# Mutating a minibinder against a Microbulbifer DUF2218 protein

The target was a DUF2218 domain-containing protein from an unclassified Microbulbifer.

Target sequence, possibly one domain of the protein: MSTINKVEAEHDSQFLAFSTVIHIDSQKMIRRLCKHFAHKVNARWSSERGHIEFDMGFCDMNGSGDQLDLRCGANSGAELKEIIDCIDSHFLRFAKGVECSPQWNLMNS

Starting binder sequence: NFFLGDPMNMPPEVLKNLLAQYIKIFIKDPKLRKKAEELLKQGKMLEVVKMVREEFEAAVKAGKKPSPRLKRLIRFAERIGEALKAQ

Predicted complex (target, then binder):
Amino acid sequence: MSTINKVEAEHDSQFLAFSTVIHIDSQKMIRRLCKHFAHKVNARWSSERGHIEFDMGFCDMNGSGDQLDLRCGANSGAELKEIIDCIDSHFLRFAKGVECSPQWNLMNS
Amino acid sequence: NFFLGDPMNMPPEVLKNLLAQYIKIFIKDPKLRKKAEELLKQGKMLEVVKMVREEFEAAVKAGKKPSPRLKRLIRFAERIGEALKAQ
Repeated sequence: MSTINKVEAEHDSQFLAFSTVIHIDSQKMIRRLCKHFAHKVNARWSSERGHIEFDMGFCDMNGSGDQLDLRCGANSGAELKEIIDCIDSHFLRFAKGVECSPQWNLMNS
Repeated sequence: NFFLGDPMNMPPEVLKNLLAQYIKIFIKDPKLRKKAEELLKQGKMLEVVKMVREEFEAAVKAGKKPSPRLKRLIRFAERIGEALKAQ
């Protein structure tokens, strides 16, 4: 019998980033982002909620009409940056006519 | 509670970025915009909300008919102001 304890790392801190975008069709953006990533990773969505499970983190979305709240999380700052960059590039592609990407605030839990 | 459209649940840094978007949408005059951006940098968020509301009110007084989306944005800015006063 293996005596190797399964190392379940306690995440003493999690790297988080938050953004809120106004003046946007939140339902449409949630659908486009989640539908795109569902071809590659586990992604689920409804009209007002979205969740994307990347290998090294996640992106959560909450929509309320003209407003989209975004939260990305990862186990390291470098991985968080990769997730943010990925979300930003696809956001810009899907939000044709919008001149800027989300502005992110980094926060440790 | 991941915000859910409630300013009382938003960290100050998120509110700051949100108000920066309001400045871009509502304050077109470059001198007023720069003033609002400086107030925001100083953390004077209630003064930024006031400037945004005043620009909206001035446009309505001048005969402009705001879209339903702009009206919703202003109502939310007022909620941001109330949340800021509650601290």

All structures and effects on binding described here were computed, not measured.

## Design 1: Y22H

Predicted affinity after Y22H stood far below that of the starting binder, which remained the working design. Tyr22, in the binder's first helix, had rested against target Ile22, and the histidine variant could not be placed reliably. A smaller, more polar ring probably made a poor partner for that hydrophobic side chain.

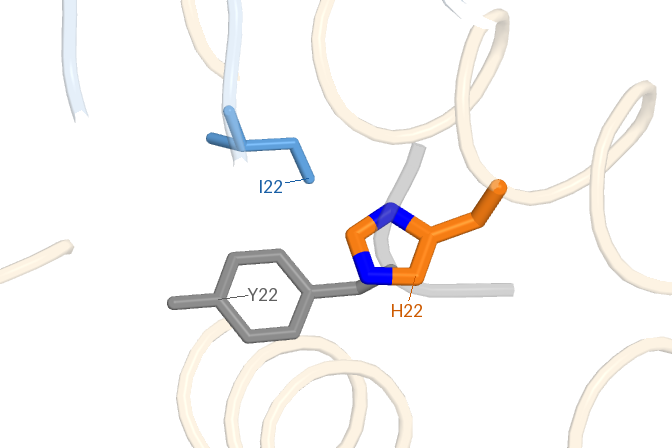
Y22H beside target Ile22, with the old side chain in gray, the new one in orange and the target in blue. Each close-up shows one of several predicted models, with close polar atoms joined by dashes; the text follows the consensus of the predictions, so the two can differ.

## Design 2: A20S/L73T/I74K

A20S/L73T/I74K shifted predicted binding strongly for the better, and this became the working design. In helix 1, Ser20 formed a hydrogen bond to target Gln103 that alanine's side chain could not make. In helix 4, Leu73 had touched target Ile22 and His23, whereas Thr73 kept only His23 and hydrogen-bonded to it. Position 74 made no lasting contact either way. Elsewhere, binder Lys24, Arg33 and Arg69 gained contacts with target Cys100, Glu99 and Asp25, respectively, while binder Phe3 and Leu4 loosened their hold. The new hydrogen bonds plausibly helped, though no mutation was tested alone.

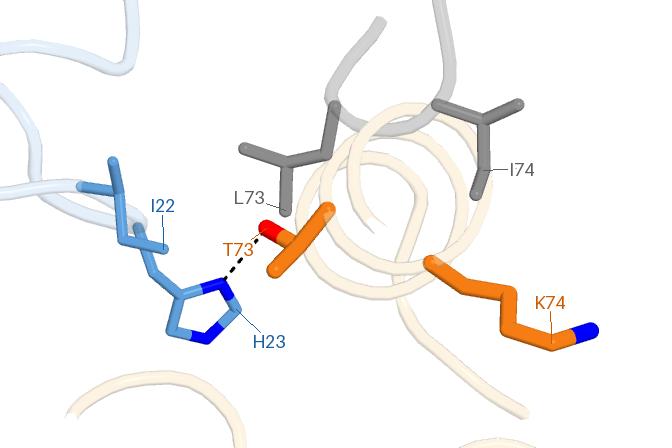
L73T and I74K with target Ile22 and His23.

## Design 3: I25V/R69Q

With I25V/R69Q, the binder was predicted to bind about as tightly, so the working design stayed. The shorter Val25 reached target His23 but no longer Ile22. Gln69 replaced arginine's salt bridge to target Asp66 with hydrogen bonds to that residue and the target's Ile24 backbone. These may have offset the losses, which included binder Arg33's salt bridge to target Glu99.

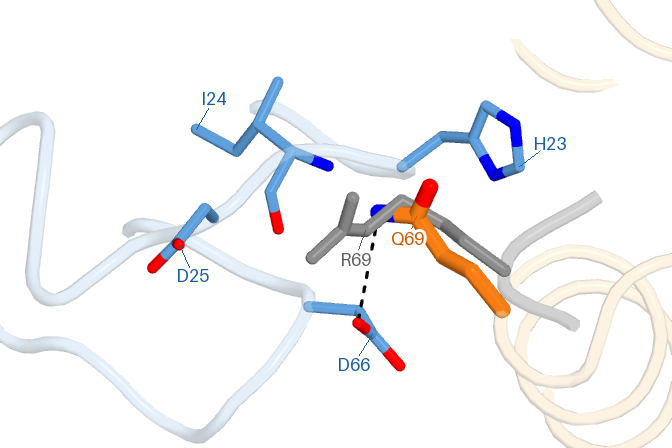
R69Q with target His23, Ile24, Asp25 and Asp66.

## Design 4: V14R

Checked in silico, V14R looked like a major downgrade and was dropped. Val14 in helix 1 had only grazed target Asn105, yet the variant had no dependable bound arrangement. So faint a contact explains little, though a long, charged arginine may not have fitted there.

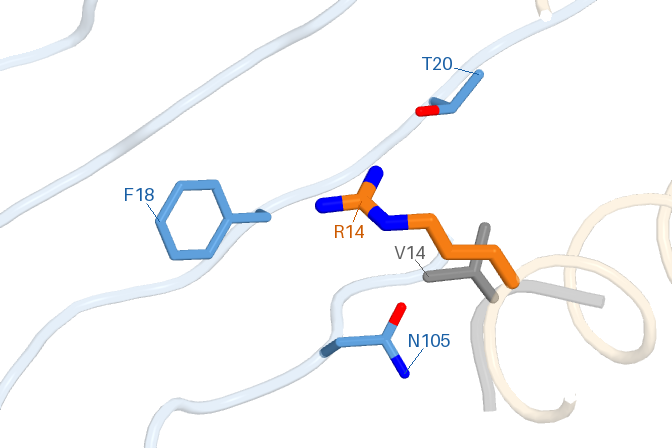
V14R laid onto the earlier pose, near target Phe18, Thr20 and Asn105.

## Design 5: I25T

I25T seemed highly unfavorable to modelled binding and was not kept. Binder Ile25 had lain against target Ile22 and His23, and with threonine the complex became uncertain. Similarly sized valine had been tolerated in design 3, albeit alongside R69Q, which suggests that threonine's hydroxyl was the problem.

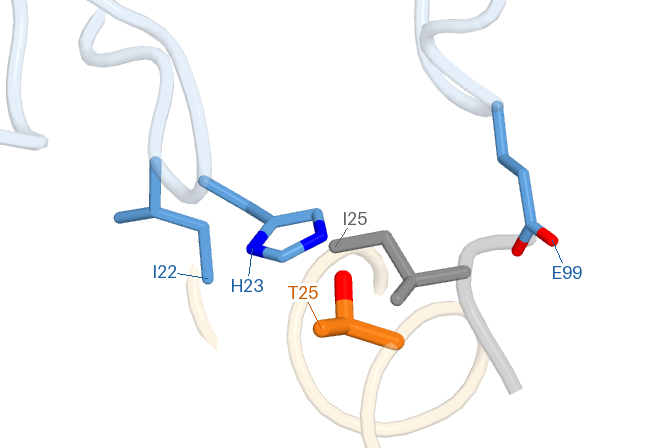
I25T with target Ile22, His23 and Glu99.

## Design 6: L4F/I25M

Computed affinity after L4F/I25M fell below that of the working design, which was retained. In the binder's N-terminal loop, Phe4 exchanged leucine's faint contact with target Gln67 for a faint one with Asp69. Met25 still met target Ile22 and His23, and binder Phe3 regained target Phe18. These contacts did not account for the decline.

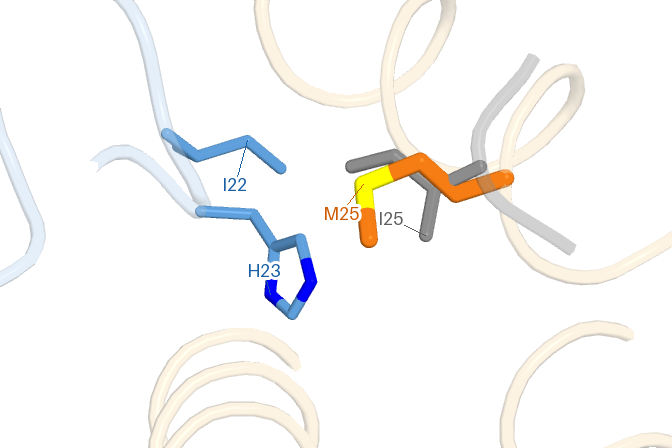
I25M with target Ile22 and His23.

## Design 7: F3Y/R33H

F3Y/R33H, placed in the working design, shifted predicted binding sharply for the worse and was discarded. No trustworthy complex emerged. Binder Phe3 had merely brushed target Asp69, but Arg33 in helix 2 had formed a salt bridge with target Glu99. Shorter, mostly neutral histidine would struggle to keep that pairing, although the tyrosine may also have contributed.

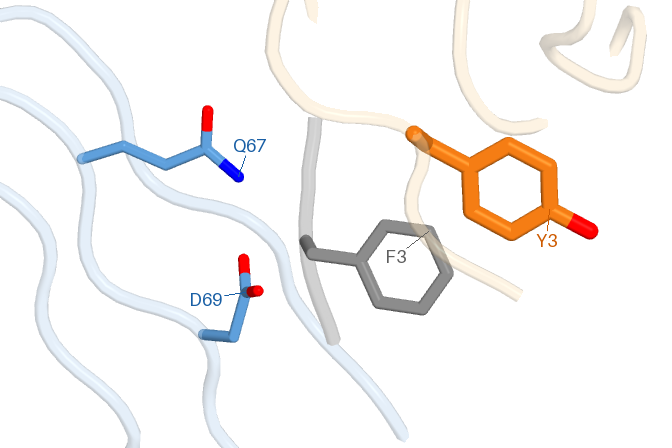
F3Y overlaid on the earlier pose, near target Gln67 and Asp69.

## Design 8: F3L/N17P/K24V

With F3L/N17P/K24V, the binder appeared to bind far less tightly in the model, and the mutations were set aside. Its position on the target was unresolved. Binder Asn17 had touched target Gln103 and hydrogen-bonded to Asn105, while binder Lys24 had leaned on target Cys100 and binder Phe3 had made little contact. Proline lacks asparagine's hydrogen-bonding side chain and tends to break helices, making it a likely but unproven cause.

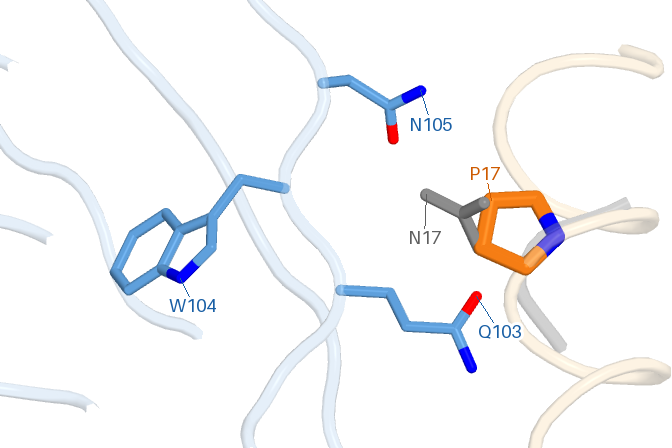
N17P laid onto the earlier pose, near target Gln103, Trp104 and Asn105.

## Design 9: Q21M

Q21M seemed very unfavorable to predicted binding and was rejected. Binder Gln21 had hydrogen-bonded to the backbone of target Thr20 and Ile22, in a strand. Methionine has similar reach but no amide, so losing those bonds probably explains why no reliable complex was found.

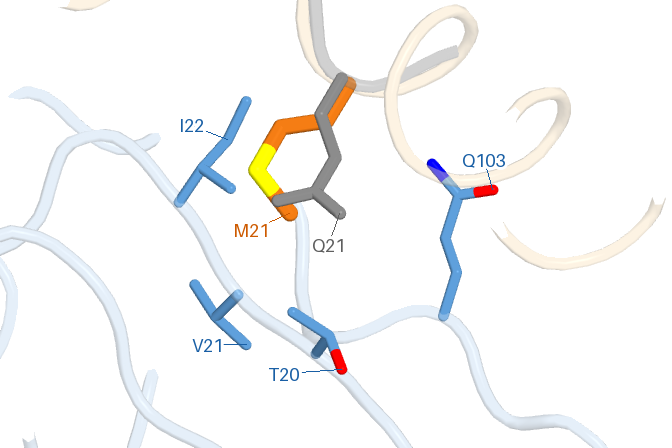
Q21M overlaid on the earlier pose, with target Thr20, Val21, Ile22 and Gln103.

## Design 10: F76L

Predicted affinity after F76L stood above that of the working design, and the mutation was carried forward. At this stage, neither residue at position 76 in helix 4 touched the target consistently. Binder Leu18 gained contact with target Ile22, while binder Phe2 lost target Arg71. The benefit may have been indirect, with a smaller side chain letting the helices settle differently.

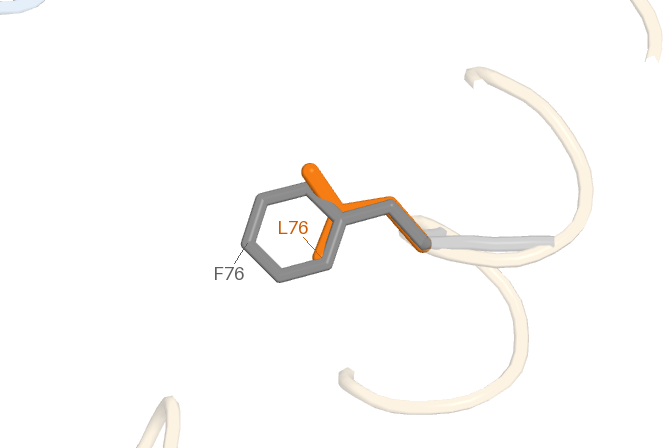
F76L, with no target residue close enough to be drawn.

## Design 11: L4F/R72K

Adding L4F/R72K caused a large unfavorable shift in computed binding, so the working design was unchanged. Binder Leu4 had skimmed target Ser64 and Gln67, and Phe4 found no stable partner. Binder Arg72 had formed a salt bridge with target Asp66, which lysine scarcely reached, and binder Thr73 lost its packing against target His23. Positive charge alone may not replace arginine's longer reach and forked tip.

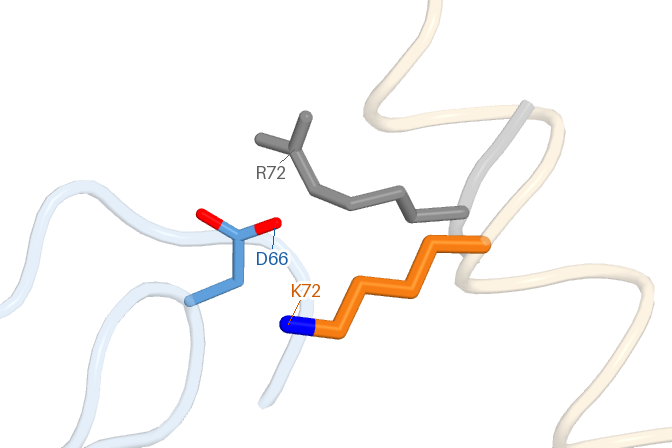
R72K with target Asp66.

## Design 12: N1D/L18I/K28R

With N1D/L18I/K28R, the binder was expected to bind about as tightly, and none of the mutations was adopted. Ile18 kept leucine's contact with target Ile22 and added Thr20. Binder position 1 traded a glancing contact with target Asp69 for one with Arg71, and position 28 lost its slight touch on target Glu99. Another aliphatic side chain at position 18 thus seemed acceptable.

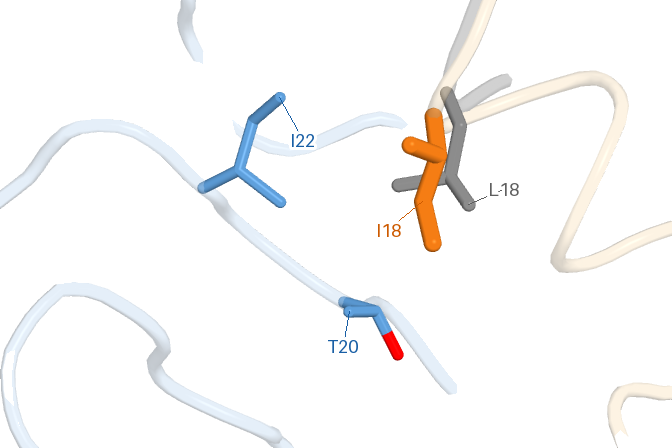
L18I with target Thr20 and Ile22.

## Design 13: L4F/Y22M

Evaluated computationally, L4F/Y22M looked like an upgrade and became the working design. Where leucine had made only fleeting contacts, Phe4 spread its ring across target Asn62, Gly63, Ser64, Gln67 and Asp69. Met22 preserved tyrosine's contact with target Ile22, binder Leu76 joined it there, and binder Leu18 moved to target Thr20.

Phe4 had not settled this way in designs 6 or 11, so its value apparently depended on the surrounding sequence. Flexible, nonpolar methionine may have allowed the new fit, but their separate shares were unknown.

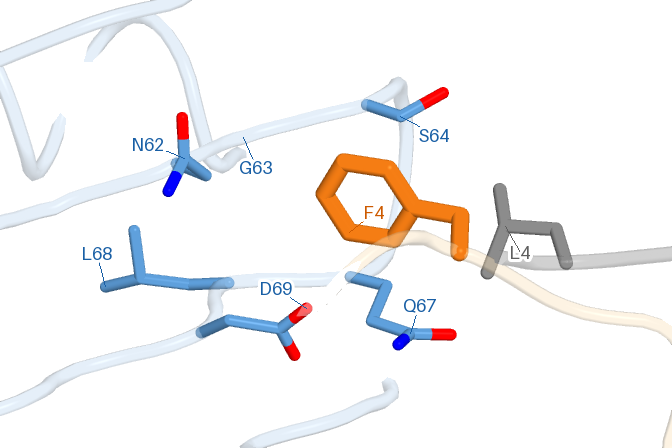
L4F with the old binder laid onto the new pose, near target Asn62, Gly63, Ser64, Gln67 and Asp69.

## Design 14: L18A/Q21E

L18A/Q21E appeared severely detrimental to modelled binding and was not retained. The variant had no well-defined placement. Alanine removed most of the binder side chain that had touched target Thr20. Charged glutamate, despite its resemblance to binder Gln21, cannot donate a hydrogen bond to the target backbone. Either change could have been responsible.

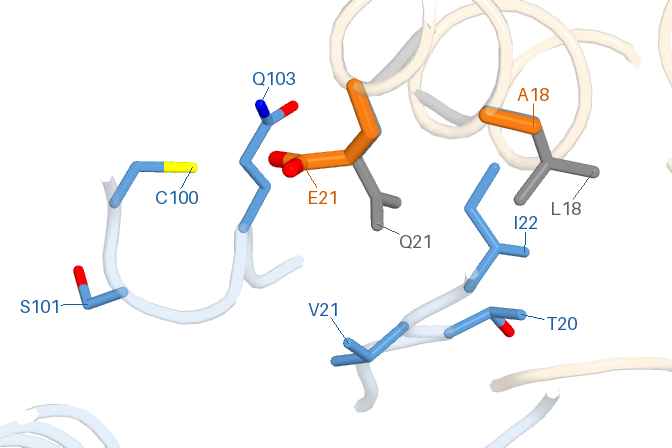
L18A/Q21E laid onto the earlier pose, near target Thr20, Ile22, Cys100 and Gln103.

## Design 15: L18T/R69P/R72Q

Expected affinity after L18T/R69P/R72Q was lower than that of the working design, which stayed in place. Thr18 contacted target Ile22 instead of Thr20. Both binder arginines had formed salt bridges with target Asp66, whereas Pro69 and Gln72 hardly reached it. Lost charge pairing was a plausible cause, and proline may also have disturbed helix 4.

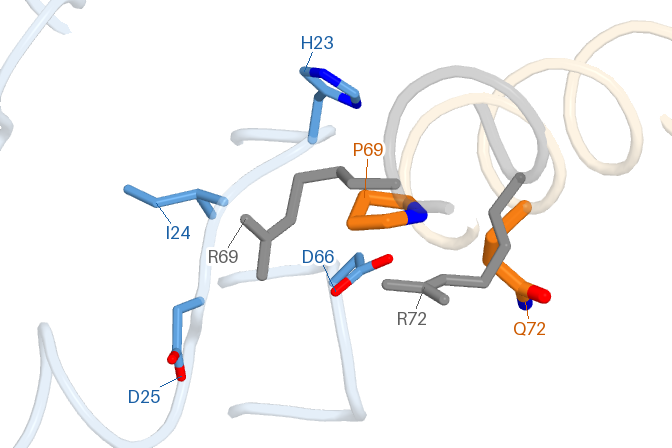
R69P and R72Q with target His23, Ile24, Asp25 and Asp66.

## Design 16: F2T/F4N/Q21H

F2T/F4N/Q21H shifted predicted binding steeply downward and was dropped. The model could not settle on a complex. Small polar residues replaced binder Phe2, which had rested on target Asp69, and the broadly engaged Phe4. Histidine may also have been unable to reproduce binder Gln21's bonds to the target backbone, but these effects could not be separated.

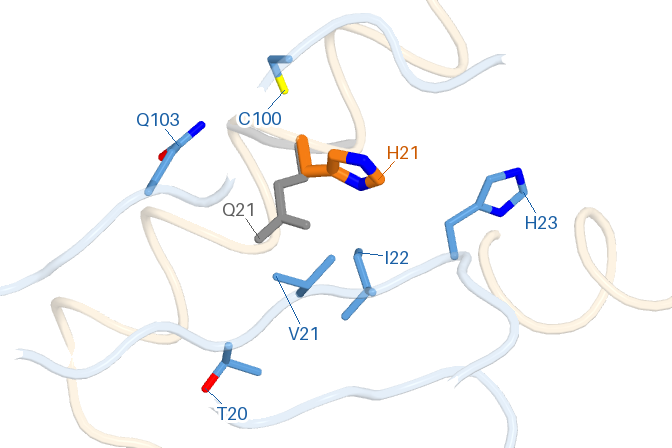
Q21H overlaid on the earlier pose, near target Thr20, Val21, Ile22 and His23.

## Design 17: L18T/Q21T/R33Y

With L18T/Q21T/R33Y, the binder was predicted to bind much less tightly, and the working design was kept. No credible bound structure resulted. Threonine was probably too short to replace binder Gln21 at the target strand, and Tyr33 could not form a salt bridge with target Glu99. L18T had still permitted a complex in design 15, which pointed toward the other mutations.

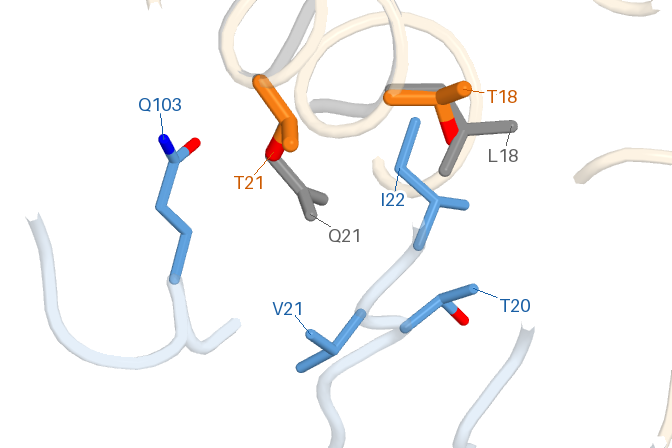
L18T and Q21T laid onto the earlier pose, with target Thr20, Val21, Ile22 and Gln103.

## Design 18: I25S/L70I

In silico, I25S/L70I looked like a substantial downgrade and was discarded. Binder Ile25 and Leu70 had both pressed against target His23, with Ile25 also covering target Ile22. The variant's placement was uncertain, as with I25T, again suggesting that position 25 needed a nonpolar side chain. A cost from Ile70 could not be excluded.

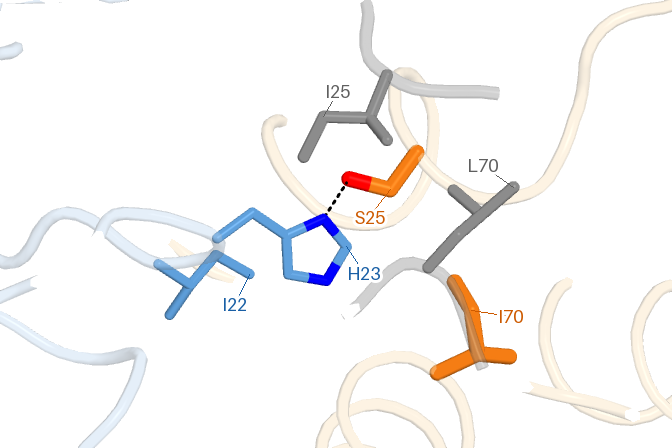
I25S/L70I with target Ile22 and His23.

## Design 19: R69V/L70V

R69V/L70V seemed strongly unfavorable to computed binding and was not carried forward. Both valines still touched target His23, but Val69 lost arginine's contact with target Asp25 and met Asp66 without a salt bridge. Binder Lys28 also lost a salt bridge to target Glu99, although binder Phe2 gained target Phe18. Unlike glutamine in design 3, valine offered the aspartate no hydrogen bond, which may explain part of the drop.

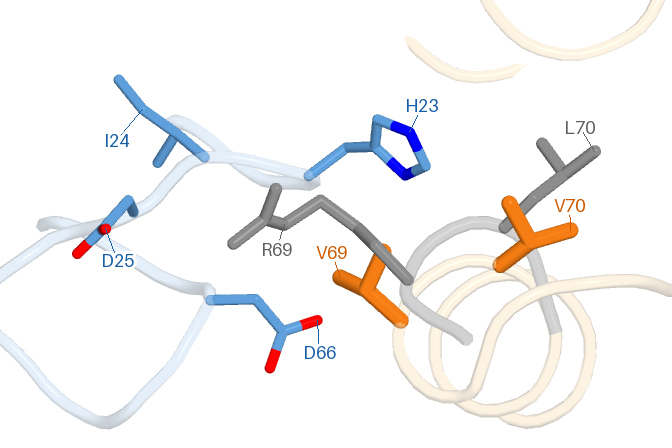
R69V/L70V with target His23, Ile24, Asp25 and Asp66.

## What the predictions favor

The best binder overall was design 13, which carried L4F/A20S/Y22M/L73T/I74K/F76L. Its interface was modelled with confidence, and its predicted binding was far better than that of the starting binder.

Final sequence: NFFFGDPMNMPPEVLKNLLSQMIKIFIKDPKLRKKAEELLKQGKMLEVVKMVREEFEAAVKAGKKPSPRLKRTKRLAERIGEALKAQ

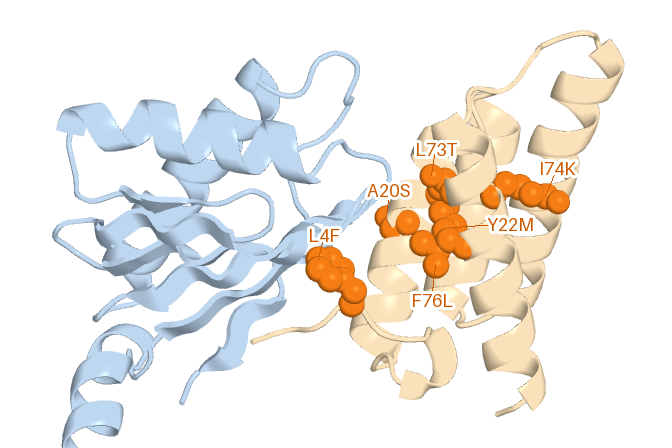
The final complex, with the target in pale blue, the binder in pale orange and side chains that differ from the start as orange spheres.

The predictions favor a binder centered on the target's stretch from Thr20 to His23. Glutamine at binder position 21 hydrogen-bonds to the backbone there, and every design that replaced it fared far worse. Around it, the preference is for hydrophobic side chains: leucine or isoleucine at 18, methionine at 22, isoleucine or perhaps valine at 25, and leucine at 70 and 76.

Beyond this core, the favored design matches polar groups. Binder Arg69 and Arg72 pair with target Asp66, although glutamine may serve at 69, and binder Lys28 and Arg33 pair with target Glu99. Binder Ser20 and Thr73 hydrogen-bond to target Gln103 and His23, respectively. Binder Phe4 covers the target surface around Asn62 and Gln67, a fit seen only together with Met22.

The clearest things to avoid, each tested alone, are methionine at 21, histidine at 22, threonine at 25 and arginine at 14. Combined mutations also argue, less directly, against proline in the contacting helices and against removing the binder's partners for target Asp66 and Glu99.